Editing a minibinder against a Pithovirus formamidopyrimidine-DNA glycosylase

The starting design was a 76-residue minibinder that lay against helices, strands and loops of its target, a formamidopyrimidine-DNA glycosylase from Pithoviruses. Every structure and outcome here was computed, and none was measured in an experiment.

Target: MPEGPEVRNITRKLNIRLAGANLISFDLGDKKSLLQNLTIVNVACRGKLIVFILREEGARGEGASPLYITSSLGMTGSWTQNKGSYTKAVLYTSVGDFYYEDMRGFGKIAIQRTEEELEQRMNKIGFDLLEASLVHAQIPDEQWLSFFNRKSKKKICVFLLEQDKIAGIGNYLRSEILYQAKINPHRIISSLSDKELLLLRDAVQDIIVRAYQSNGLTIKDYVDPEGEKGSFVCSVYGRKVDEQGRKVITEKVSGRSIFYVTEACL

Starting design: MRFYVDGEDFSFLEVALAVAELARLLRAGERPREDYRVERRDGVYRVRMPRGAVPVSRDTLLLFLPEDVLDAIPED

This is the structural model for those sequences.
Amino acid sequence: MPEGPEVRNITRKLNIRLAGANLISFDLGDKKSLLQNLTIVNVACRGKLIVFILREEGARGEGASPLYITSSLGMTGSWTQNKGSYTKAVLYTSVGDFYYEDMRGFGKIAIQRTEEELEQRMNKIGFDLLEASLVHAQIPDEQWLSFFNRKSKKKICVFLLEQDKIAGIGNYLRSEILYQAKINPHRIISSLSDKELLLLRDAVQDIIVRAYQSNGLTIKDYVDPEGEKGSFVCSVYGRKVDEQGRKVITEKVSGRSIFYVTEACL
Amino acid sequence: MRFYVDGEDFSFLEVALAVAELARLLRAGERPREDYRVERRDGVYRVRMPRGAVPVSRDTLLLFLPEDVLDAIPED
């Protein structure tokens, strides 16, 4: 399942291959969705959303408004140069064909034809945790604390999956982050002190950067130019015991599994 | 997403397009605009735009700009 680290690694690899290339053709199967003869300016991302930035061919920065393809990967989505059994879209480009493969089909691809359309999509995505962690050694205390409604009865494990306040954490990262912060996933936000929330920030920043630098969890490596797989090692996610031999509890909360060790929590 | 700098907010897209435009000008050999540049202060890169400057990771800037260009930016 691609989370912020995996999405940024995919974006970087796509950008290396596609920036400056000609988009010969792209189609979502609707006549109104056909794009032809555009330049791929760059590939960028925010949280878990990939953005292909396009311009009409021959534009020199005057009068031509950019177009955009947005791509969220869901659980099983990937962009690859190897066509598989679950191709949902194809970028035909001057540097080769790129296939969007999605076995479960939960990813979404859309064309945004104006800056306003793209901004409406982007406004649903909160603070980009990975970008901020690559900018700052530490996200400022007041900025971090401002993301939490201090009267909220929402469980912290549920909040961490929501992408509208802070973005880039998914299922494996939330388990690893809460384990490192020593916070029980069932804690409600209103029960967490400022000190506990700042410990959470430190765990978020450490874990998300380490996952990114390790090329994420090993699931998809088709866009890696060196053929390397992600090597991030989880402490609790998907495990029966932690490093100290303590039992890992697995529960479903709102349909998503959470992994934690009660004895490790404060 | 919002970048709040000196009472102004900036979208992620504003920043990305500004950096992409700077990269296009550089590749075309055109003179960069005075109010569009990348600057560096306290080890943090910032994208200067007419409305202000926004911190951006070196990792993101490398999507758009060559490494030697970034490394040549003086610490302010």
């Amino acid at each position: 399942m691609p989370e912020g680290p995996e999405v940024r690694n995919i974006t970087r690899k796509l950008n290396i291959r596609l920036a400056g290339a000609n988009l010969i053709s792209f189609d979502l199967g609707d006549k109104k969705s056909l794009l032809q003869n555009l330049t791929i300016v760059n590939v960028a991302c925010r949280g878990k959303l990939i953005v292909f930035i396009l311009r009409e061919e021959g534009a020199r920065g005057e009068g031509a408004s950019p177009l955009y393809i947005t791509s969220s990967l869901g659980m099983t989505g990937s962009w690859t140069q190897n066509k598989g059994s679950y191709t949902k879209a194809v970028l035909y480009t001057s540097v080769g064909d790129f296939y969007y493969e999605d076995m479960r089909g939960f990813g979404k691809i859309a064309i945004q034809r104006t800056e306003e359309e793209l901004e409406q999509r982007m406004n649903k995505i909160g603070f980009d945790l990975l970008e901020a962690s690559l900018v700052h050694a530490q996200i400022p205390d007041e900025q971090w604390l401002s993301f939490f409604n201090r009267k909220s009865k929402k469980k912290i494990c549920v909040f961490l999956l929501e992408q509208d306040k802070i973005a880039g954490i998914g299922n494996y990262l939330r388990s690893e982050i809460l384990y490192q912060a020593k916070i029980n996933p069932h804690r409600i936000i209103s029960s967490l002190s400022d000190k506990e929330l700042l410990l959470l920030r430190d765990a978020v920043q450490d874990i998300i950067v380490r996952a990114y630098q390790s090329n994420g969890l090993t699931i998809k490596d088709y866009v890696d130019p060196e053929g390397e797989k992600g090597s991030f090692v989880c402490s609790v996610y998907g495990r029966k015991v932690d490093e100290q031999g303590r039992k890992v509890i697995t529960e479903k909360v709102s349909g998503r599994s959470i992994f934690y060790v009660t004895e490790a929590c404060l | 997403m919002r970048f709040y700098v000196d009472g102004e907010d900036f979208s992620f897209l504003e920043v990305a397009l500004a950096v992409a435009e700077l990269a296009r000008l550089l590749r075309a050999g055109e003179r960069p605009r005075e109010d569009y540049r990348v600057e560096r202060r306290d080890g943090v890169y910032r994208v200067r735009m007419p409305r202000g400057a926004v911190p951006v990771s070196r990792d993101t800037l490398l999507l758009f700009l060559p490494e030697d260009v970034l490394d040549a930016i003086p610490e302010d």

The binder's first helix rested Phe12 on target Ala44 and Met122, and Leu13 on target Tyr68 and Glu115. Its second helix set Asp59 in a salt bridge with target Arg8, and Leu63 and Phe64 near target Asn42. Binder Ser57 and Thr60 hydrogen-bonded to target Glu131.

Round 1. The binder bearing methionine 1 to aspartate, serine 57 to lysine and aspartate 59 to phenylalanine was predicted to stick far worse than the start, which remained the working design. It could not be placed reliably, so its contacts were unknown. Phenylalanine could not have kept the salt bridge to target Arg8, but any of the edits might have contributed.

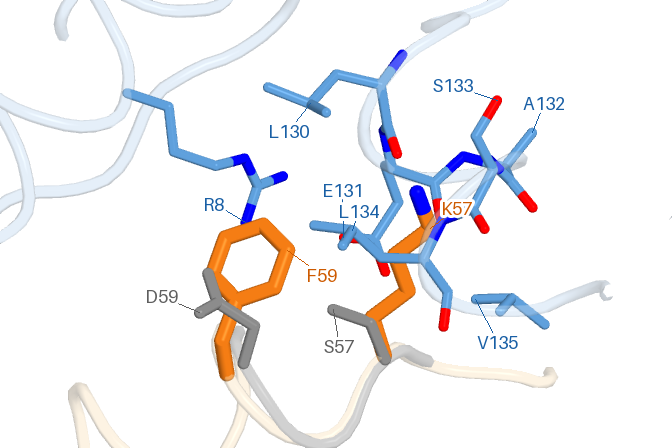
Serine 57 to lysine and aspartate 59 to phenylalanine, laid onto the earlier pose near target Arg8, Glu131 and Leu134, with old side chains gray, new ones orange and target residues blue. In every panel, a dashed line is a polar contact in that particular model; the description keeps to bonds found in a majority of the models.

Round 2. Valine 5 to tyrosine, leucine 13 to tryptophan and leucine 63 to methionine improved predicted binding, and all were carried forward. The tryptophan spread over target Ala44, Val51, Ile53, Leu118 and Met122, a greasy patch that plausibly suited its broad ring. The methionine lay along target Arg8 and Arg12, while the tyrosine only grazed target His136. No edit could be credited alone.

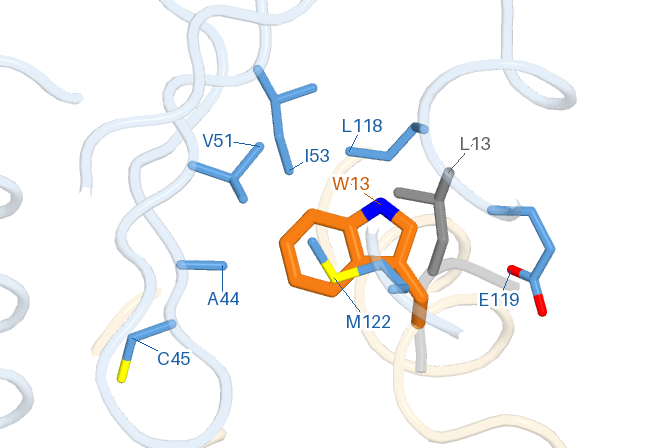
Leucine 13 to tryptophan among target Ala44, Val51, Ile53, Leu118 and Met122.

Round 3. The modelled complex suggested that phenylalanine 12 to glutamate, tryptophan 13 to valine and alanine 20 to tyrosine greatly loosened binding relative to the working design. The glutamate gained a salt bridge to target Arg46 but sat near the like charge of target Asp128. The valine reached only target Tyr68 and Leu118, and the tyrosine leaned on target Val41. Losing both aromatic rings probably outweighed these gains.

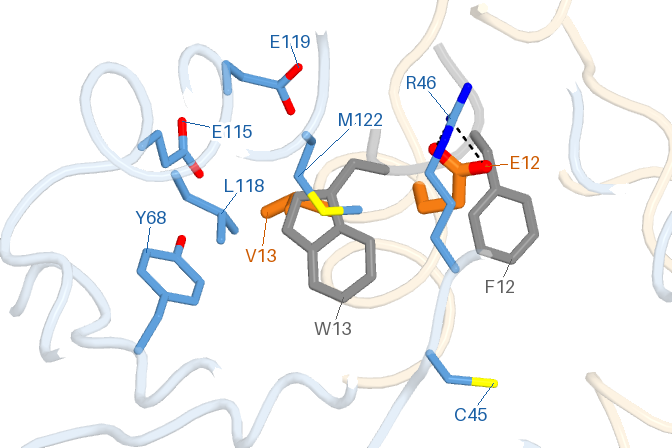
Phenylalanine 12 to glutamate and tryptophan 13 to valine near target Arg46, Tyr68, Leu118 and Met122.

Round 4. Leucine 17 to glutamate with proline 55 to lysine yielded a far looser predicted binder. The leucine, in the first helix, had nestled against target Ile53, Tyr68 and Glu115, whereas the glutamate merely brushed Tyr68. A negative charge likely fitted poorly beside those hydrophobic and acidic neighbours. The lysine did gain contact with target Val135.

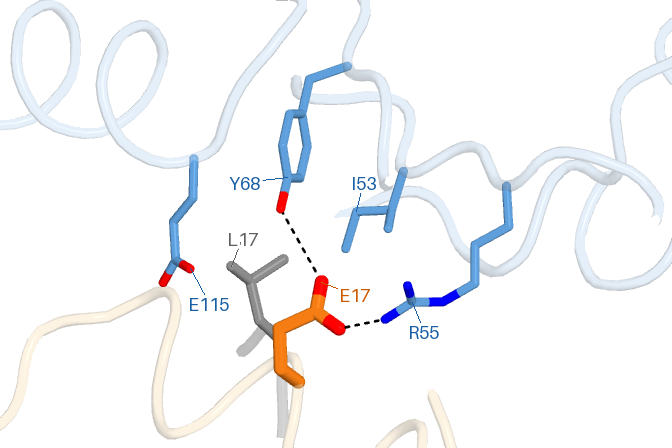
Leucine 17 to glutamate beside target Ile53, Tyr68 and Glu115.

Round 5. With methionine 1 to glutamine, alanine 20 to isoleucine and serine 57 to histidine, the binder was expected to hold far worse than the working design. No dependable placement emerged. The serine had hydrogen-bonded to target Arg8 and Glu131, and the alanine had sat lightly by target Val41, so larger side chains may have crowded either site.

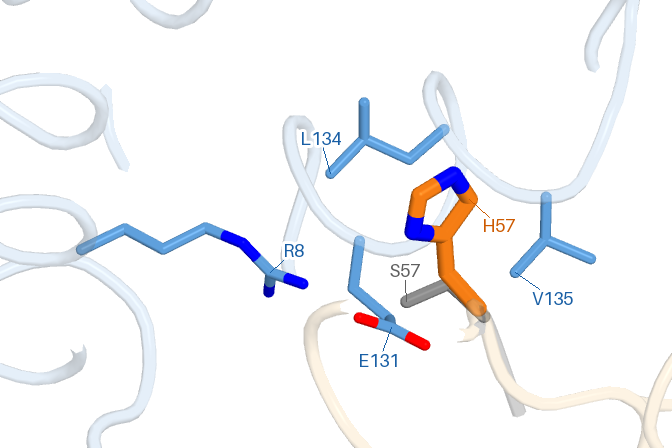
Serine 57 to histidine near target Arg8, Glu131 and Leu134.

Round 6. Tyrosine 4 to glutamine with serine 57 to asparagine came out far worse in the prediction. Again the binder's position was uncertain. The tyrosine had only skimmed target Gln143, which made the well-connected serine the likelier cause. Lysine, histidine and asparagine at binder position 57 had each accompanied this uncertainty, though never as a lone edit.

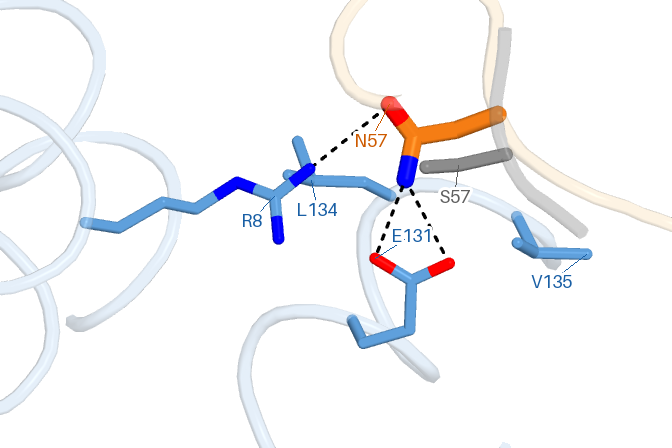
Serine 57 to asparagine near target Arg8, Glu131 and Leu134.

Round 7. The model suggested that tyrosine 4 to histidine and arginine 24 to phenylalanine loosened binding. The histidine lost the tyrosine's faint touch on target Gln143. The phenylalanine kept contact with target Val41 and Arg55, added target Arg60, and removed a positive charge from beside Arg55. That looked helpful, so the contacts did not explain the result.

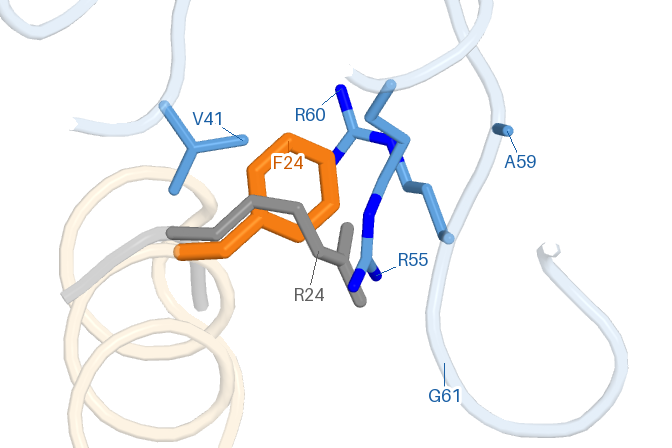
Arginine 24 to phenylalanine near target Val41, Arg55 and Arg60.

Round 8. Glutamate 21 to lysine, arginine 27 to tyrosine and glutamate 30 to threonine gave a much weaker binder in the prediction. Binder position 21 traded a salt bridge with target Arg55 for one with target Glu62. The arginine had hydrogen-bonded to target Asn42 and the backbone of target Val41, while the tyrosine made no lasting contact, perhaps the costlier change. Binder position 30 stayed clear of the target throughout.

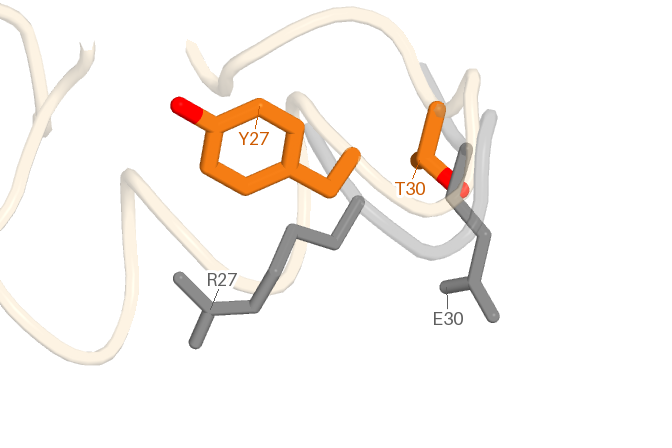
Arginine 27 to tyrosine and glutamate 30 to threonine, with the old binder laid onto the new pose and no target residue near enough to draw.

Round 9. The binder carrying glutamate 21 to glutamine, arginine 27 to leucine and aspartate 59 to methionine was predicted to stick far worse than the working design. The glutamine and leucine both lost touch with the target. The methionine still rested on target Leu134 and Tyr212, but without the salt bridge to target Arg8 or the hydrogen bond to Tyr212. Packing apparently could not replace the lost polar bonds.

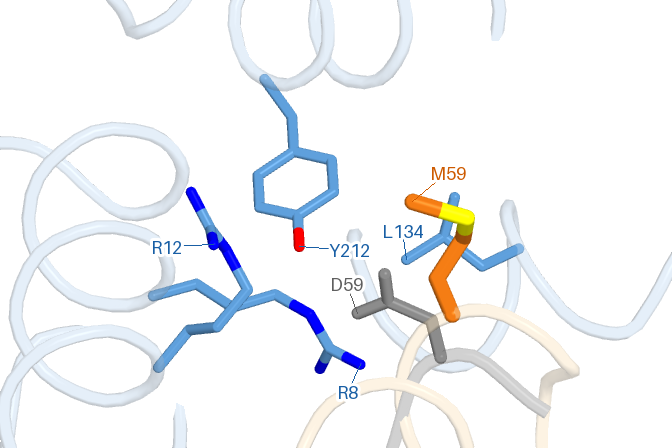
Aspartate 59 to methionine near target Arg8, Leu134 and Tyr212.

Round 10. Leucine 25 to arginine with phenylalanine 64 to histidine improved computed binding, and both entered the working design. The phenylalanine had simply leaned on target Asn42, whereas the histidine hydrogen-bonded to it, plausibly a better match for an amide. Binder Phe12 also settled onto target Ala44, Cys45 and Val51, while binder Trp13 left Val51 and Ile53. Position 25 made no steady contact either way, though an indirect effect remained possible.

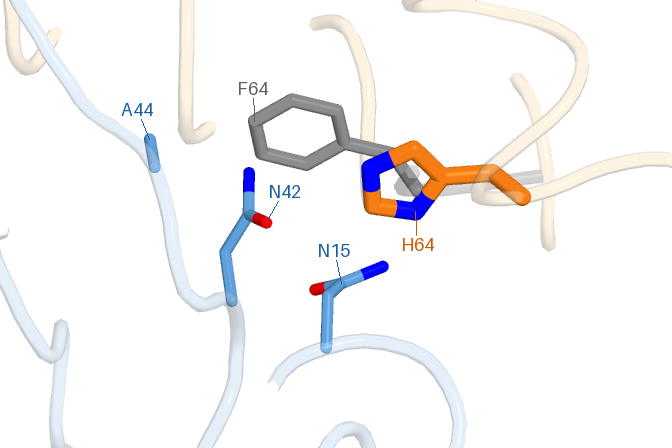
Phenylalanine 64 to histidine near target Asn15, Asn42 and Ala44.

Round 11. The modelled complex indicated that arginine 2 to aspartate, tyrosine 4 to leucine and aspartate 59 to serine weakened binding. The serine hydrogen-bonded to target Arg8 and Tyr212 but offered no charge for a salt bridge, a likely cost. Binder His64 also lost its bond to target Asn42. The leucine gained contact with target Phe127 and His136, and binder position 2 still only grazed target Arg46.

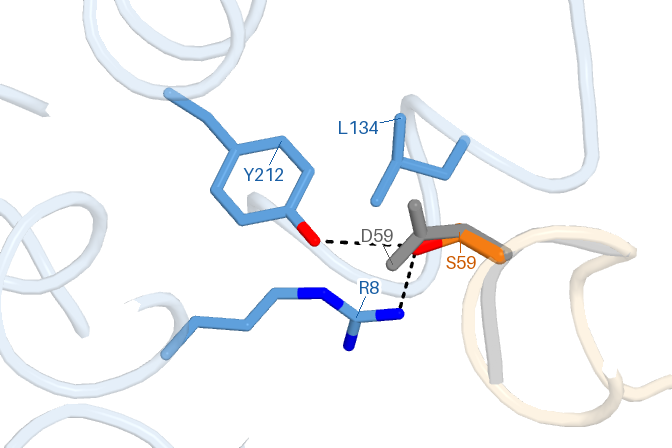
Aspartate 59 to serine near target Arg8, Leu134 and Tyr212.

Round 12. Phenylalanine 3 to methionine, glutamate 8 to serine and histidine 64 to glutamine yielded a tighter predicted binder, which became the working design. The glutamine kept the hydrogen bond to target Asn42 and added others to target Asn15 and the backbone of target Val41. Its flexible amide, able to donate and accept, seemed well suited there. The methionine's backbone bonded to target Arg46, and binder Tyr5 now bonded to target His136, so the credit could not be divided. The serine stayed off the interface.

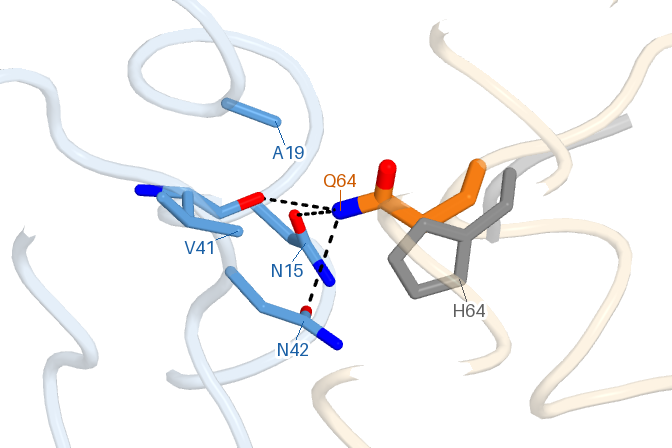
Histidine 64 to glutamine near target Asn15, Val41 and Asn42.

Round 13. With arginine 2 to tyrosine, tryptophan 13 to isoleucine and valine 44 to glutamate, the binder was expected to hold about as well as the working design, which stayed unchanged. The tyrosine exchanged a salt bridge with target Glu119 for packing on target Met122. The isoleucine kept target Tyr68 and Leu118, gaining Ile53 while losing Glu115, Glu119 and Met122. The glutamate gave up contact with target Val135. Tryptophan thus appeared replaceable by another sizeable hydrophobic residue, at least in this combination.

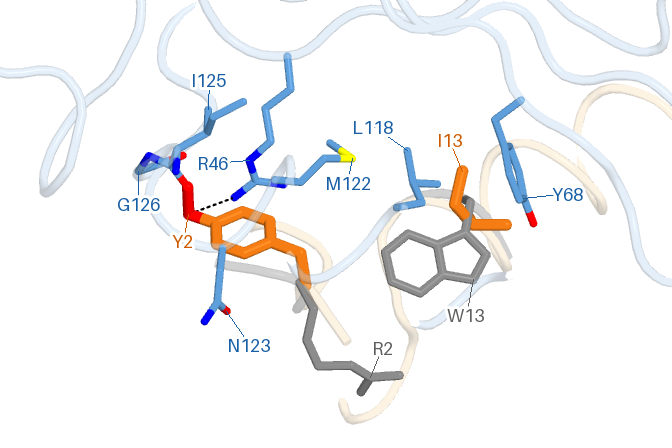
Arginine 2 to tyrosine and tryptophan 13 to isoleucine near target Tyr68, Leu118 and Met122.

Round 14. Methionine 3 to glutamine, valine 44 to isoleucine and threonine 60 to glutamate came out far worse in predicted binding. The threonine had hydrogen-bonded to both target Arg8 and Glu131. The glutamate formed a salt bridge with the former but sat close to the latter, which probably repelled it. The glutamine lost the backbone bond to target Arg46, and the isoleucine only brushed target Val135 and His136.

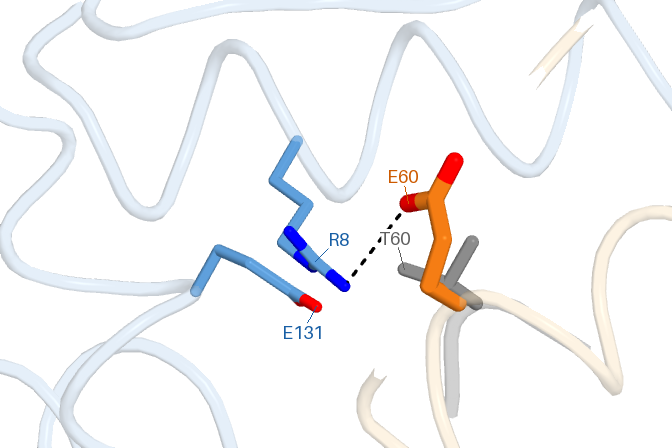
Threonine 60 to glutamate beside target Arg8 and Glu131.

Round 15. The model suggested that glutamate 21 to phenylalanine, valine 44 to isoleucine and aspartate 59 to glutamate greatly loosened binding. Despite keeping its charge, the longer acid at binder position 59 lost its bonds to target Arg8 and Tyr212, retaining only contact with target Leu134. Length therefore seemed to matter too, although the isoleucine, again only skimming target Val135, may have contributed. Binder position 21 was off the target both before and after.

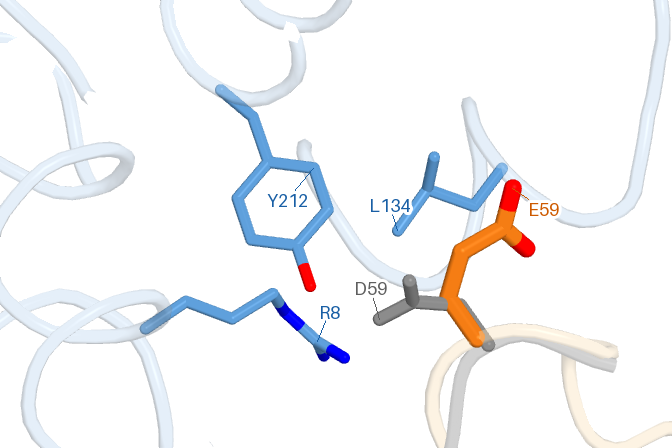
Aspartate 59 to glutamate near target Arg8, Leu134 and Tyr212.

The best design overall came from round 12, and it was predicted to bind far better than the start, with a confidently modelled interface. It carried the new residues Met3, Tyr5, Ser8, Trp13, Arg25, Met63 and Gln64.

Final design: MRMYYDGSDFSFWEVALAVAELARRLRAGERPREDYRVERRDGVYRVRMPRGAVPVSRDTLLMQLPEDVLDAIPED

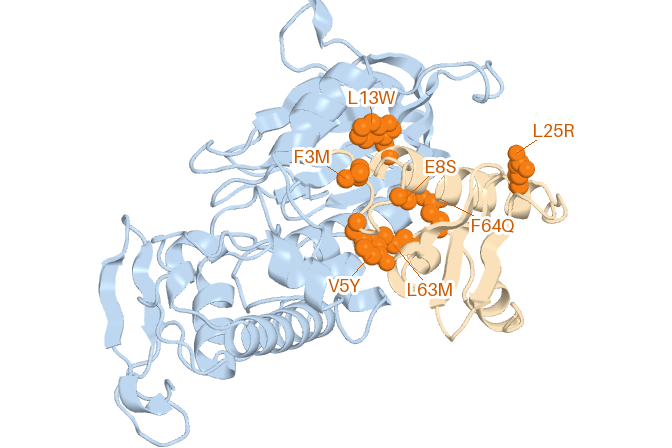
The whole final complex, with the target pale blue, the binder pale orange and side chains that differ from the start as orange spheres.

Since edits always came in groups, the lessons were inferences. The predictions favored hydrophobic side chains at binder positions 12, 13 and 17, covering target Ala44, Val51, Ile53, Tyr68, Leu118 and Met122. Around target Arg8, Glu131 and Tyr212 they favored short polar ones: serine at binder position 57, aspartate at 59 and threonine at 60. The best design also offered glutamine at 64 to target Asn15 and Asn42, methionine at 63 to target Arg8 and Arg12, and tyrosine at 5 to target Val135 and His136. The predictions argued against putting acids on the hydrophobic patch or beside target Glu131, enlarging binder Ser57, and changing either the charge or the length of binder Asp59.